# Changing a nanobody's interface with a GNAT family N-acetyltransferase

An arginine stands out at this site on the target, a GNAT family N-acetyltransferase from Pseudomonadota. It sits on a strand just after a hydrophobic loop and hydrogen-bonds to the CDR3 backbone of the starting binder, a 126-residue nanobody. All structures and outcomes here are computed predictions, not laboratory measurements.

Target sequence: MHIALHDKSLEIRLTRAAQQALARRATPLVAEMELLFSCLLRKRVHFGEVLAQSTPVNDRLAVRFRPIMTRHCSVAEGGRTPPSDDFPIANPRPYVPSWLAIDYRRGEWVGTFGYVN

Starting binder: QVQLVESGGGLVQPGGSLRLSCAASGFTFSDNNDYQVGWFRQAPGQGLEAVAAIAFLGLFIYYADSVKGRFTISRDNSKNTLYLQMNSLRAEDTAVYYCAAHNLGSGLDGSGLDYWGQGTLVTVSS

Structure prediction before any mutation:
Amino acid sequence: MHIALHDKSLEIRLTRAAQQALARRATPLVAEMELLFSCLLRKRVHFGEVLAQSTPVNDRLAVRFRPIMTRHCSVAEGGRTPPSDDFPIANPRPYVPSWLAIDYRRGEWVGTFGYVN
Amino acid sequence: QVQLVESGGGLVQPGGSLRLSCAASGFTFSDNNDYQVGWFRQAPGQGLEAVAAIAFLGLFIYYADSVKGRFTISRDNSKNTLYLQMNSLRAEDTAVYYCAAHNLGSGLDGSGLDYWGQGTLVTVSS
Repeated sequence: MHIALHDKSLEIRLTRAAQQALARRATPLVAEMELLFSCLLRKRVHFGEVLAQSTPVNDRLAVRFRPIMTRHCSVAEGGRTPPSDDFPIANPRPYVPSWLAIDYRRGEWVGTFGYVN
Repeated sequence: QVQLVESGGGLVQPGGSLRLSCAASGFTFSDNNDYQVGWFRQAPGQGLEAVAAIAFLGLFIYYADSVKGRFTISRDNSKNTLYLQMNSLRAEDTAVYYCAAHNLGSGLDGSGLDYWGQGTLVTVSS
């Protein structure tokens, strides 16, 4: 399925497990696509229930794109989430993902997002 | 399959210039919006430092504070080659310089760089 985010088409890919888990929820799920700007760019999907600044996909799912930044640069020390702040990009559209994939495994939400050329 | 091969290192006097090149095969800089590519360095007895990087086909460019205004990262898509122009070199720039790439999908809790070159030595000495 597709939605518009910052005037860019975003493809939403749900596994069957994710679809079934969404249907069982009492409240909508929010998938936050985070792009961390630093010396080593990174991305993750954070799942929560805060609808502020989100875009609805359907009755059970909303999404948000959040560019963030950190003052820390550590190439050799992966694994830890650094302190971060919102990154106020004047034009976020080039950085908006082209696709978001969501799965539900062992009671946990799993998400990845990416781009196309 | 992916190879990154650095060249252009050598001995240079303080204040001098060098241009490093990174030729890629099995990986196309212009076709990979999901990768950050750049230059990293390691001085003797020191940890790895990010020097300069390009992501989002050139829309995002990073420089370490220690090299801003002196170093310029660029690429030539027709030759599938990444460059680092190093001007006003200092003794502190002495290091092995690596060309590297990482997929943005590695995540905040993921590993570091996916592909590395073998490195090229830059020595800045009188």

Numbering is sequential along each chain and follows no antibody scheme. The target's arginine is R42, and its loop includes C39, L40 and L41. Each variant is built from and compared with the baseline, the best design so far, which is initially the starting binder.

1. Once F56Y+Y62H is introduced, the nanobody is predicted to become a far weaker binder. In the baseline's CDR2, F56 rests against target L35, L41, Y95 and Y115, while Y62 covers target C39. Both changes add polarity at largely hydrophobic contacts, a possible cost, but the variant cannot be placed reliably enough to check this.

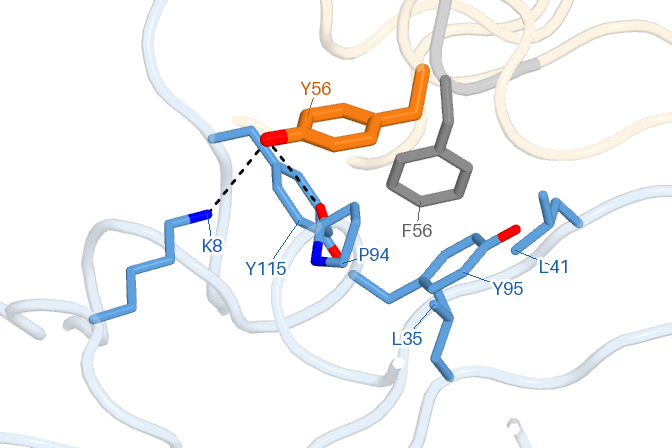
F56Y is shown with the old side chain in gray, the new one in orange, and target K8, L35, L41, P94, Y95 and Y115 in blue. Only one of the repeated predictions is pictured each time, with dashes for its possible hydrogen bonds; the text goes by what most predictions agree on, which may be fewer bonds.

2. If Q36M+F60K is applied, binding is expected to fall sharply. Binder Q36, in CDR1, hydrogen-bonds to the backbone of target C39 and L41, a role methionine cannot fill. Lysine puts a charge where binder F60 meets target F37 and L41. Either change could hurt, although no dependable pose emerges.

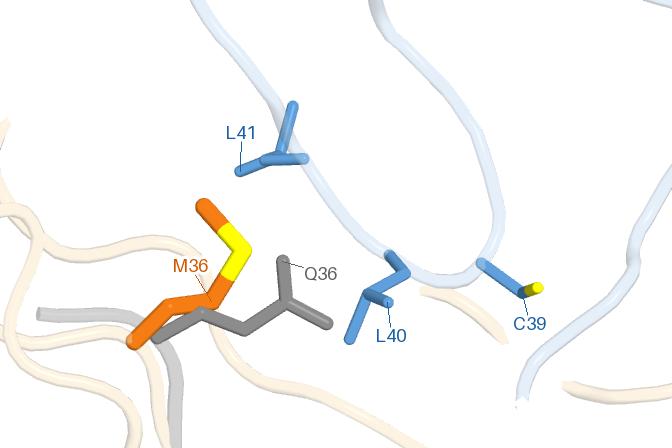
Q36M is shown near target C39, L40 and L41, with the variant laid onto the earlier design's pose.

3. The Y62M+H102E variant, modelled with the target, appears to be a weaker binder. It gives up the ring over target C39 and the CDR3 histidine that touches target L40 and hydrogen-bonds to the L41 backbone. Glutamate may suit that hydrophobic loop poorly, but the new contacts are uncertain.

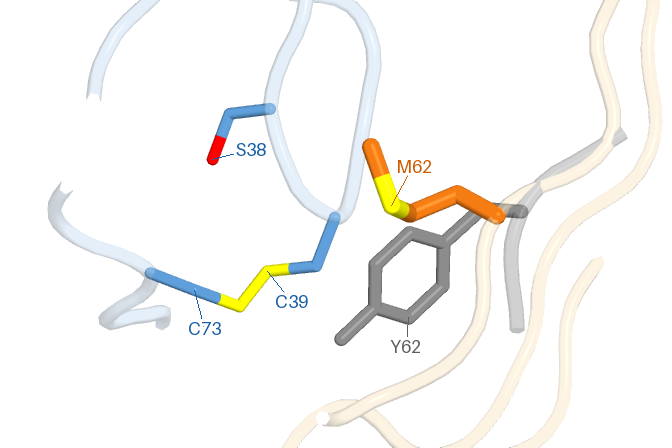
Y62M is shown beside target S38, C39 and C73.

4. The sequence containing F56L+S111G is predicted to bind far more tightly and becomes the baseline. Binder L56 keeps contact with target L35, L41 and Y115 while leaving Y95. In CDR3, S111 only grazes target R42, whereas G111 offers it a backbone hydrogen bond. Binder N33 and L57 also gain contacts around target Y115. A smaller hydrophobe and a more flexible backbone may let the loops settle better, though neither change can be credited alone.

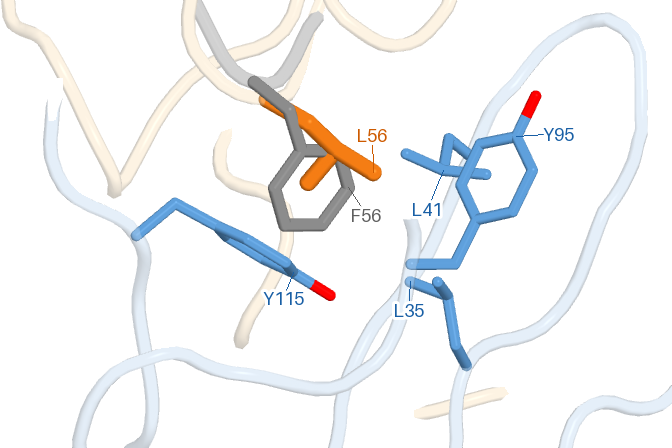
F56L is shown among target L35, L41, Y95 and Y115, with the old binder laid onto the new pose.

5. Following D34Q+Y62W, predicted binding is reduced. Binder D34, in CDR1, only brushes target K43 in this baseline, and glutamine finds no lasting partner. Tryptophan covers target C39 as tyrosine does, so its larger ring reaches nothing new. These small differences do not clearly explain the decline.

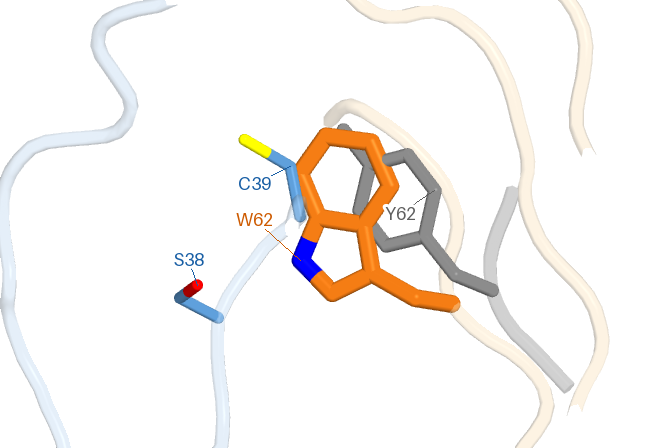
Y62W is shown beside target S38 and C39.

6. Once L104F+G107D is introduced, the nanobody becomes a much weaker binder in the model. In CDR3, L104 lies against target L41 and K43 and forms a backbone-to-backbone hydrogen bond with K43. Phenylalanine extends the packing to target L35 but loses that bond, while binder D107 merely skims target K43 and R44. The added bulk may disturb the fit of CDR3 along the strand.

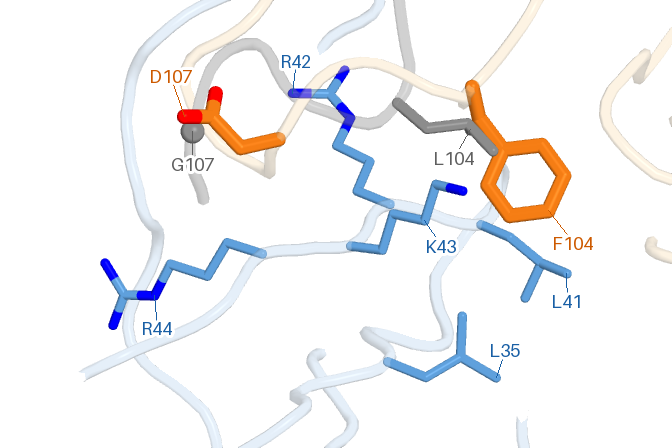
L104F+G107D is shown with target L35, L41, R42, K43 and R44.

7. If D34E+L57F is applied, binding is expected to rise, and both changes join the baseline. In CDR2, F57 keeps leucine's contacts with target Y115 and V116 and extends to N117. Nearby, binder L59 gains packing against target P94 and Y95. Binder E34 has no stable contact, so broader coverage of the target's C-terminus by the ring is the likelier explanation, though it is not isolated.

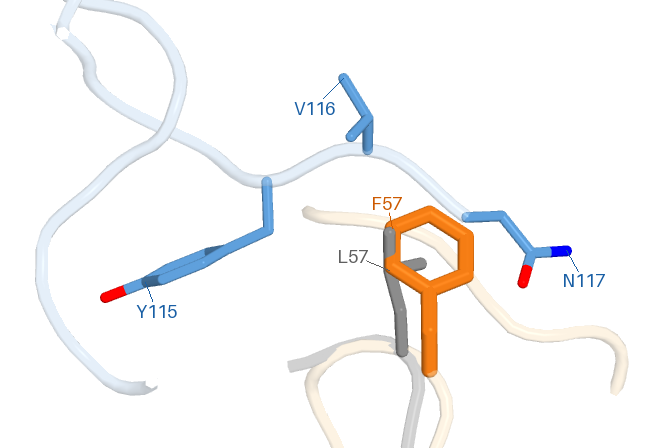
L57F is shown next to target Y115, V116 and N117.

8. Modelled in the complex, the D31S+F57L variant seems to bind more weakly. Binder position 31 only grazes target N117 with either side chain. Leucine at 57 retains target N117 but loses Y115 and V116, again suggesting that the phenyl ring is useful. A new salt bridge from binder E34 to target K43 does not rescue the variant.

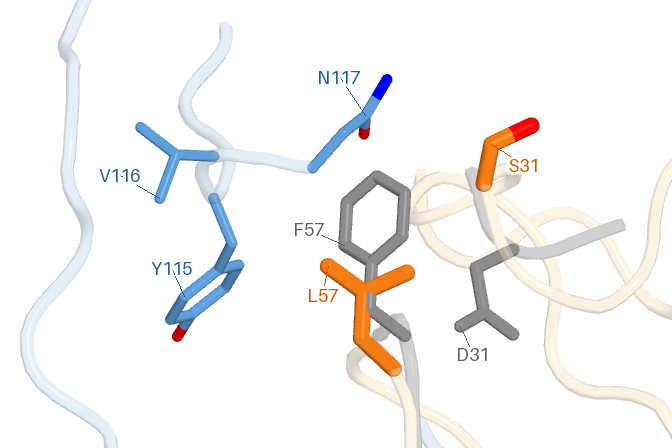
D31S+F57L is shown with target Y115, V116 and N117.

9. The sequence containing N103W+G107E is predicted to bind far more loosely. The backbone hydrogen bond from binder N103 to target R42 disappears, and neither new CDR3 residue holds a target contact. Both variants with an acid replacing binder G107 fare badly, which suggests that this position needs glycine's small size or flexibility, although each carries a second change.

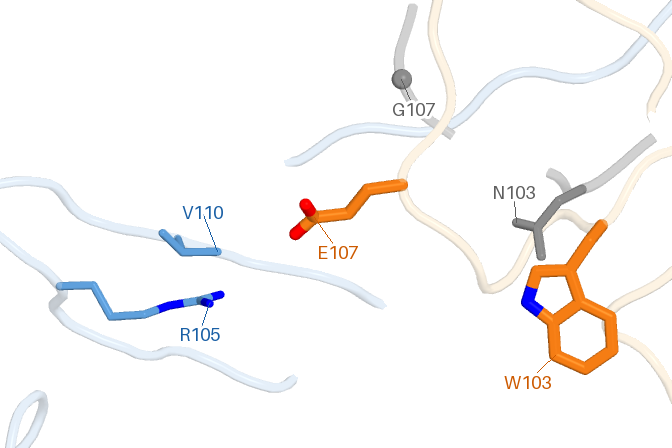
N103W+G107E is shown with target R105 and V110, with the old binder laid onto the new pose.

10. Following N33W+Y62F, computed binding is reduced. Tryptophan in CDR1 adds packing against target K43 and W99 but gives up the hydrogen bonds that binder N33 makes with target K43 and the Y115 backbone. Binder F62 still covers target C39 without the hydroxyl. The extra surface may be a poor trade for those polar interactions.

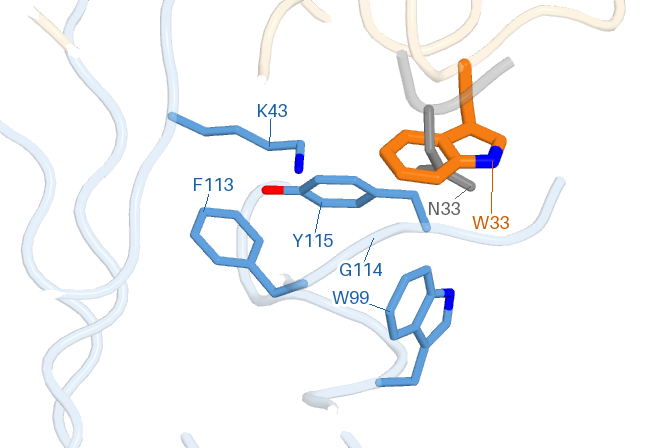
N33W is shown among target K43, W99, F113, G114 and Y115.

11. Once L59F+L104D is introduced, the nanobody is expected to be a far weaker binder. Binder F59 keeps target P94 and makes a backbone hydrogen bond to Y95, but loses leucine's packing against target Y95 and Y115. Binder D104 scarcely reaches target K43, losing both the backbone pairing and the contact with target L41. The lysine seems to serve this position as a packing surface more than as a charge partner.

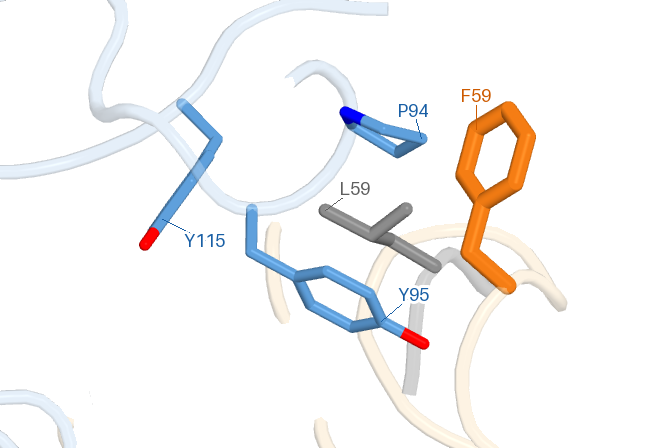
L59F is shown beside target P94, Y95 and Y115.

12. If N33G+S106T is applied, predicted binding stays about level, and the baseline is kept. Binder T106 preserves serine's hydrogen bond to target R42. Glycine sheds most contacts of binder N33, while binder E34 gains a salt bridge to target K43. That bridge may compensate, or the asparagine may matter less than its contacts suggest, in which case bulk could be the greater problem with N33W.

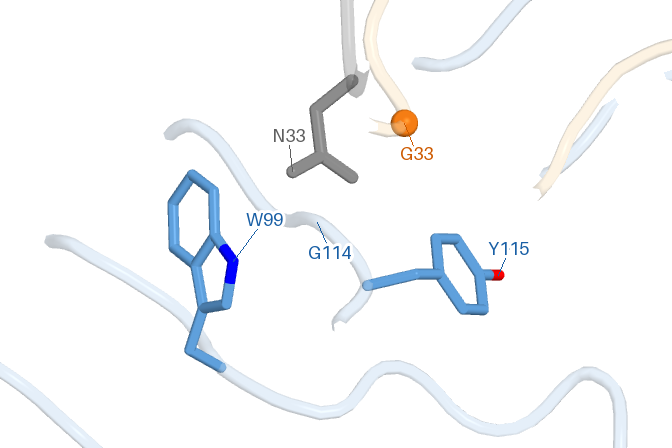
N33G is shown near target W99, G114 and Y115.

13. The L104N+L113A variant, modelled with the target, appears to bind much more weakly. Binder N104 keeps the backbone bond with target K43 but loses the packing against L41 and K43. Alanine at binder position 113 no longer reaches target V75. The backbone bond alone apparently cannot make up for removing these hydrophobic side chains from CDR3.

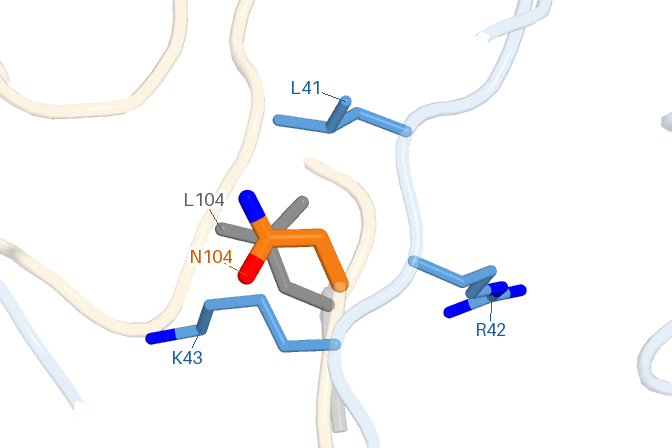
L104N is shown with target L41, R42 and K43.

14. The sequence containing L59M+L113F is computed to bind far more loosely. Like phenylalanine at that position, binder M59 retains target P94 and makes a backbone bond to Y95 while losing the packing against Y95 and Y115. Binder F113 keeps target V75 and adds L40. Both replacements are hydrophobic, so leucine's shape may matter at one or both positions.

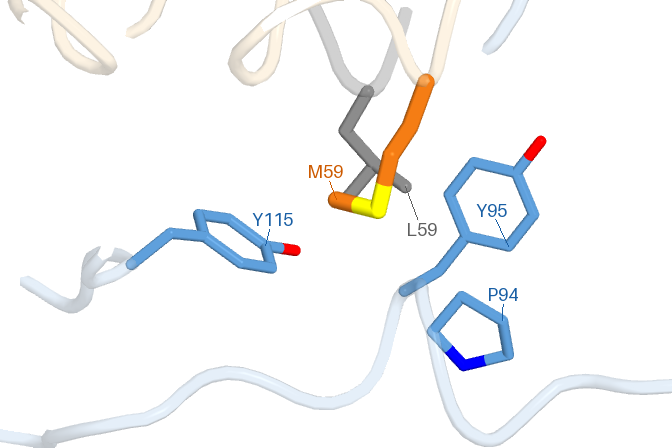
L59M is shown beside target P94, Y95 and Y115.

15. Following A55R+F57Y, predicted binding is greatly reduced. Binder A55 sits at the edge of target L41, where a long, charged arginine may not fit. Tyrosine adds a hydroxyl to the ring covering target Y115, V116 and N117. Without a trustworthy pose, the cause remains open.

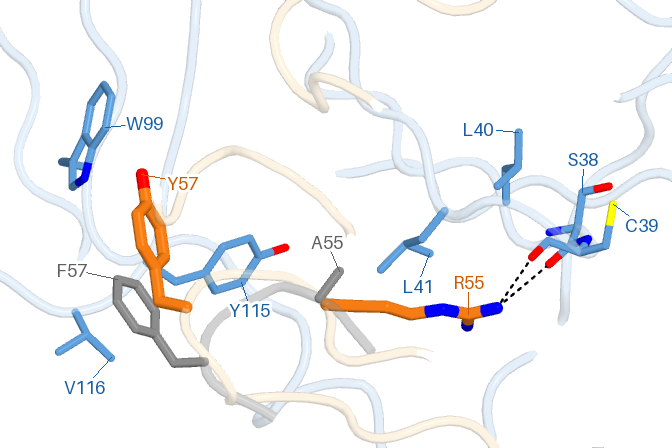
A55R+F57Y is shown with target S38 through L41, W99, Y115 and V116.

16. Once N33F+L104F is introduced, the nanobody is predicted to become a weaker binder. Binder F33 loses asparagine's hydrogen bonds and only brushes target W99 and Y115. This time binder F104 keeps both the packing and the backbone bond at target K43. The decline is milder than with L104F+G107D, hinting that replacing the glycine contributes to that larger loss.

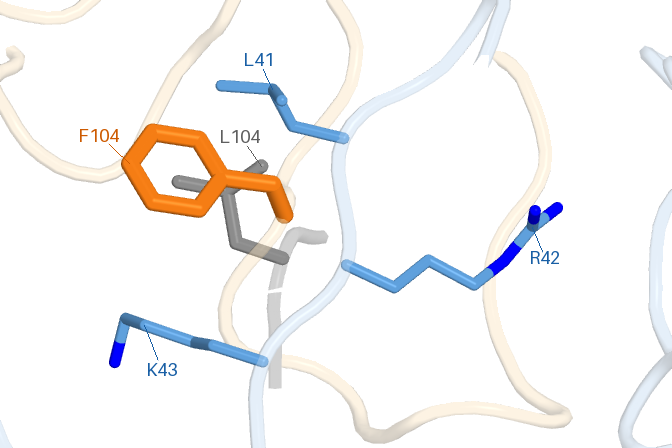
L104F is shown next to target L41, R42 and K43.

17. If N103E+L104Y is applied, binding is expected to go down. Binder E103 loses the backbone bond to target R42 and forms no salt bridge in its place. Binder Y104 still lies against target L41 and K43 but lacks the backbone pairing. Poorer hydrogen bonding along the strand is a plausible cause.

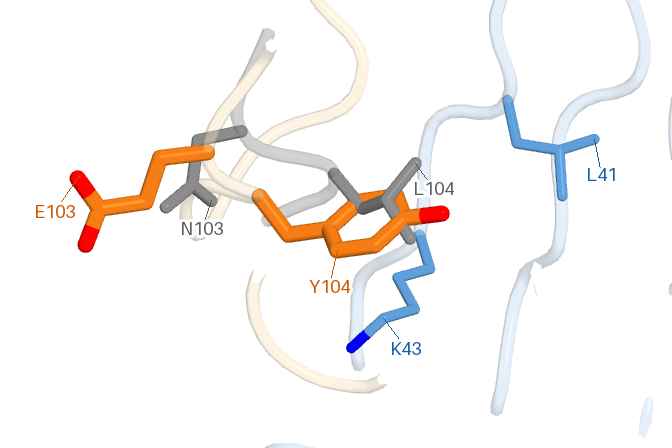
N103E+L104Y is shown with target L41 and K43.

18. Modelled in the complex, the A55V+H102F variant seems a far weaker binder. Valine adds bulk near target L41, and phenylalanine cannot reproduce the hydrogen bond from binder H102 to that residue's backbone. Both replacements tried for the histidine remove a side-chain donor, but neither variant yields a reliable pose, so this explanation is tentative.

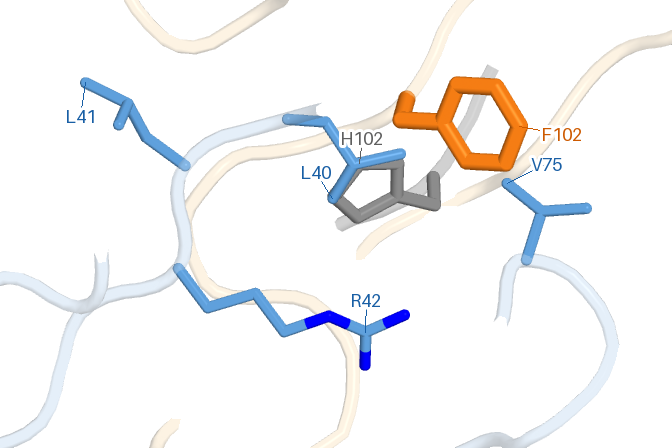
H102F is shown among target L40, L41, R42 and V75.

The best design is variant 7, which carries D34E+F56L+L57F+S111G. It is predicted to bind far better than the starting nanobody, and its interface is modelled with confidence.

Final binder: QVQLVESGGGLVQPGGSLRLSCAASGFTFSDNNEYQVGWFRQAPGQGLEAVAAIALFGLFIYYADSVKGRFTISRDNSKNTLYLQMNSLRAEDTAVYYCAAHNLGSGLDGGGLDYWGQGTLVTVSS

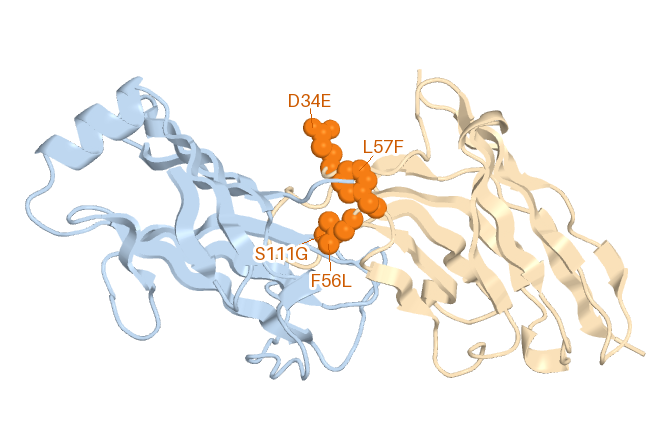
The whole final complex is shown with the target in pale blue, the binder in pale orange and the side chains that differ from the start as orange spheres.

Because the changes come in pairs, preferences at single positions are inferences. Along target R42 and K43, the predictions favor a CDR3 that supplies backbone hydrogen bonds, with N103, glycines at 107, 111 and 112, and a small hydroxyl side chain at 106. Binder leucines 104 and 108 pack along this strand, and L113 joins framework F40 and L48 at target V75. At the target's hydrophobic loop, the favored design keeps binder Q36 and H102 to bond with the backbone, aromatic F60 and Y62 for packing, and a small A55. Toward target Y115 and the nearby helix, it presents leucine at 56, phenylalanine at 57 and leucine at 59.

The predictions argue against large rings at binder position 33, polar or aromatic replacements at 104, and positive charges at 55 or 60. Acids at 102, 103, 104 or 107 all appear in poorer variants despite the basic target residues nearby. Overall, they favor closely fitting hydrophobic side chains and preserved backbone hydrogen bonds over added bulk or charge.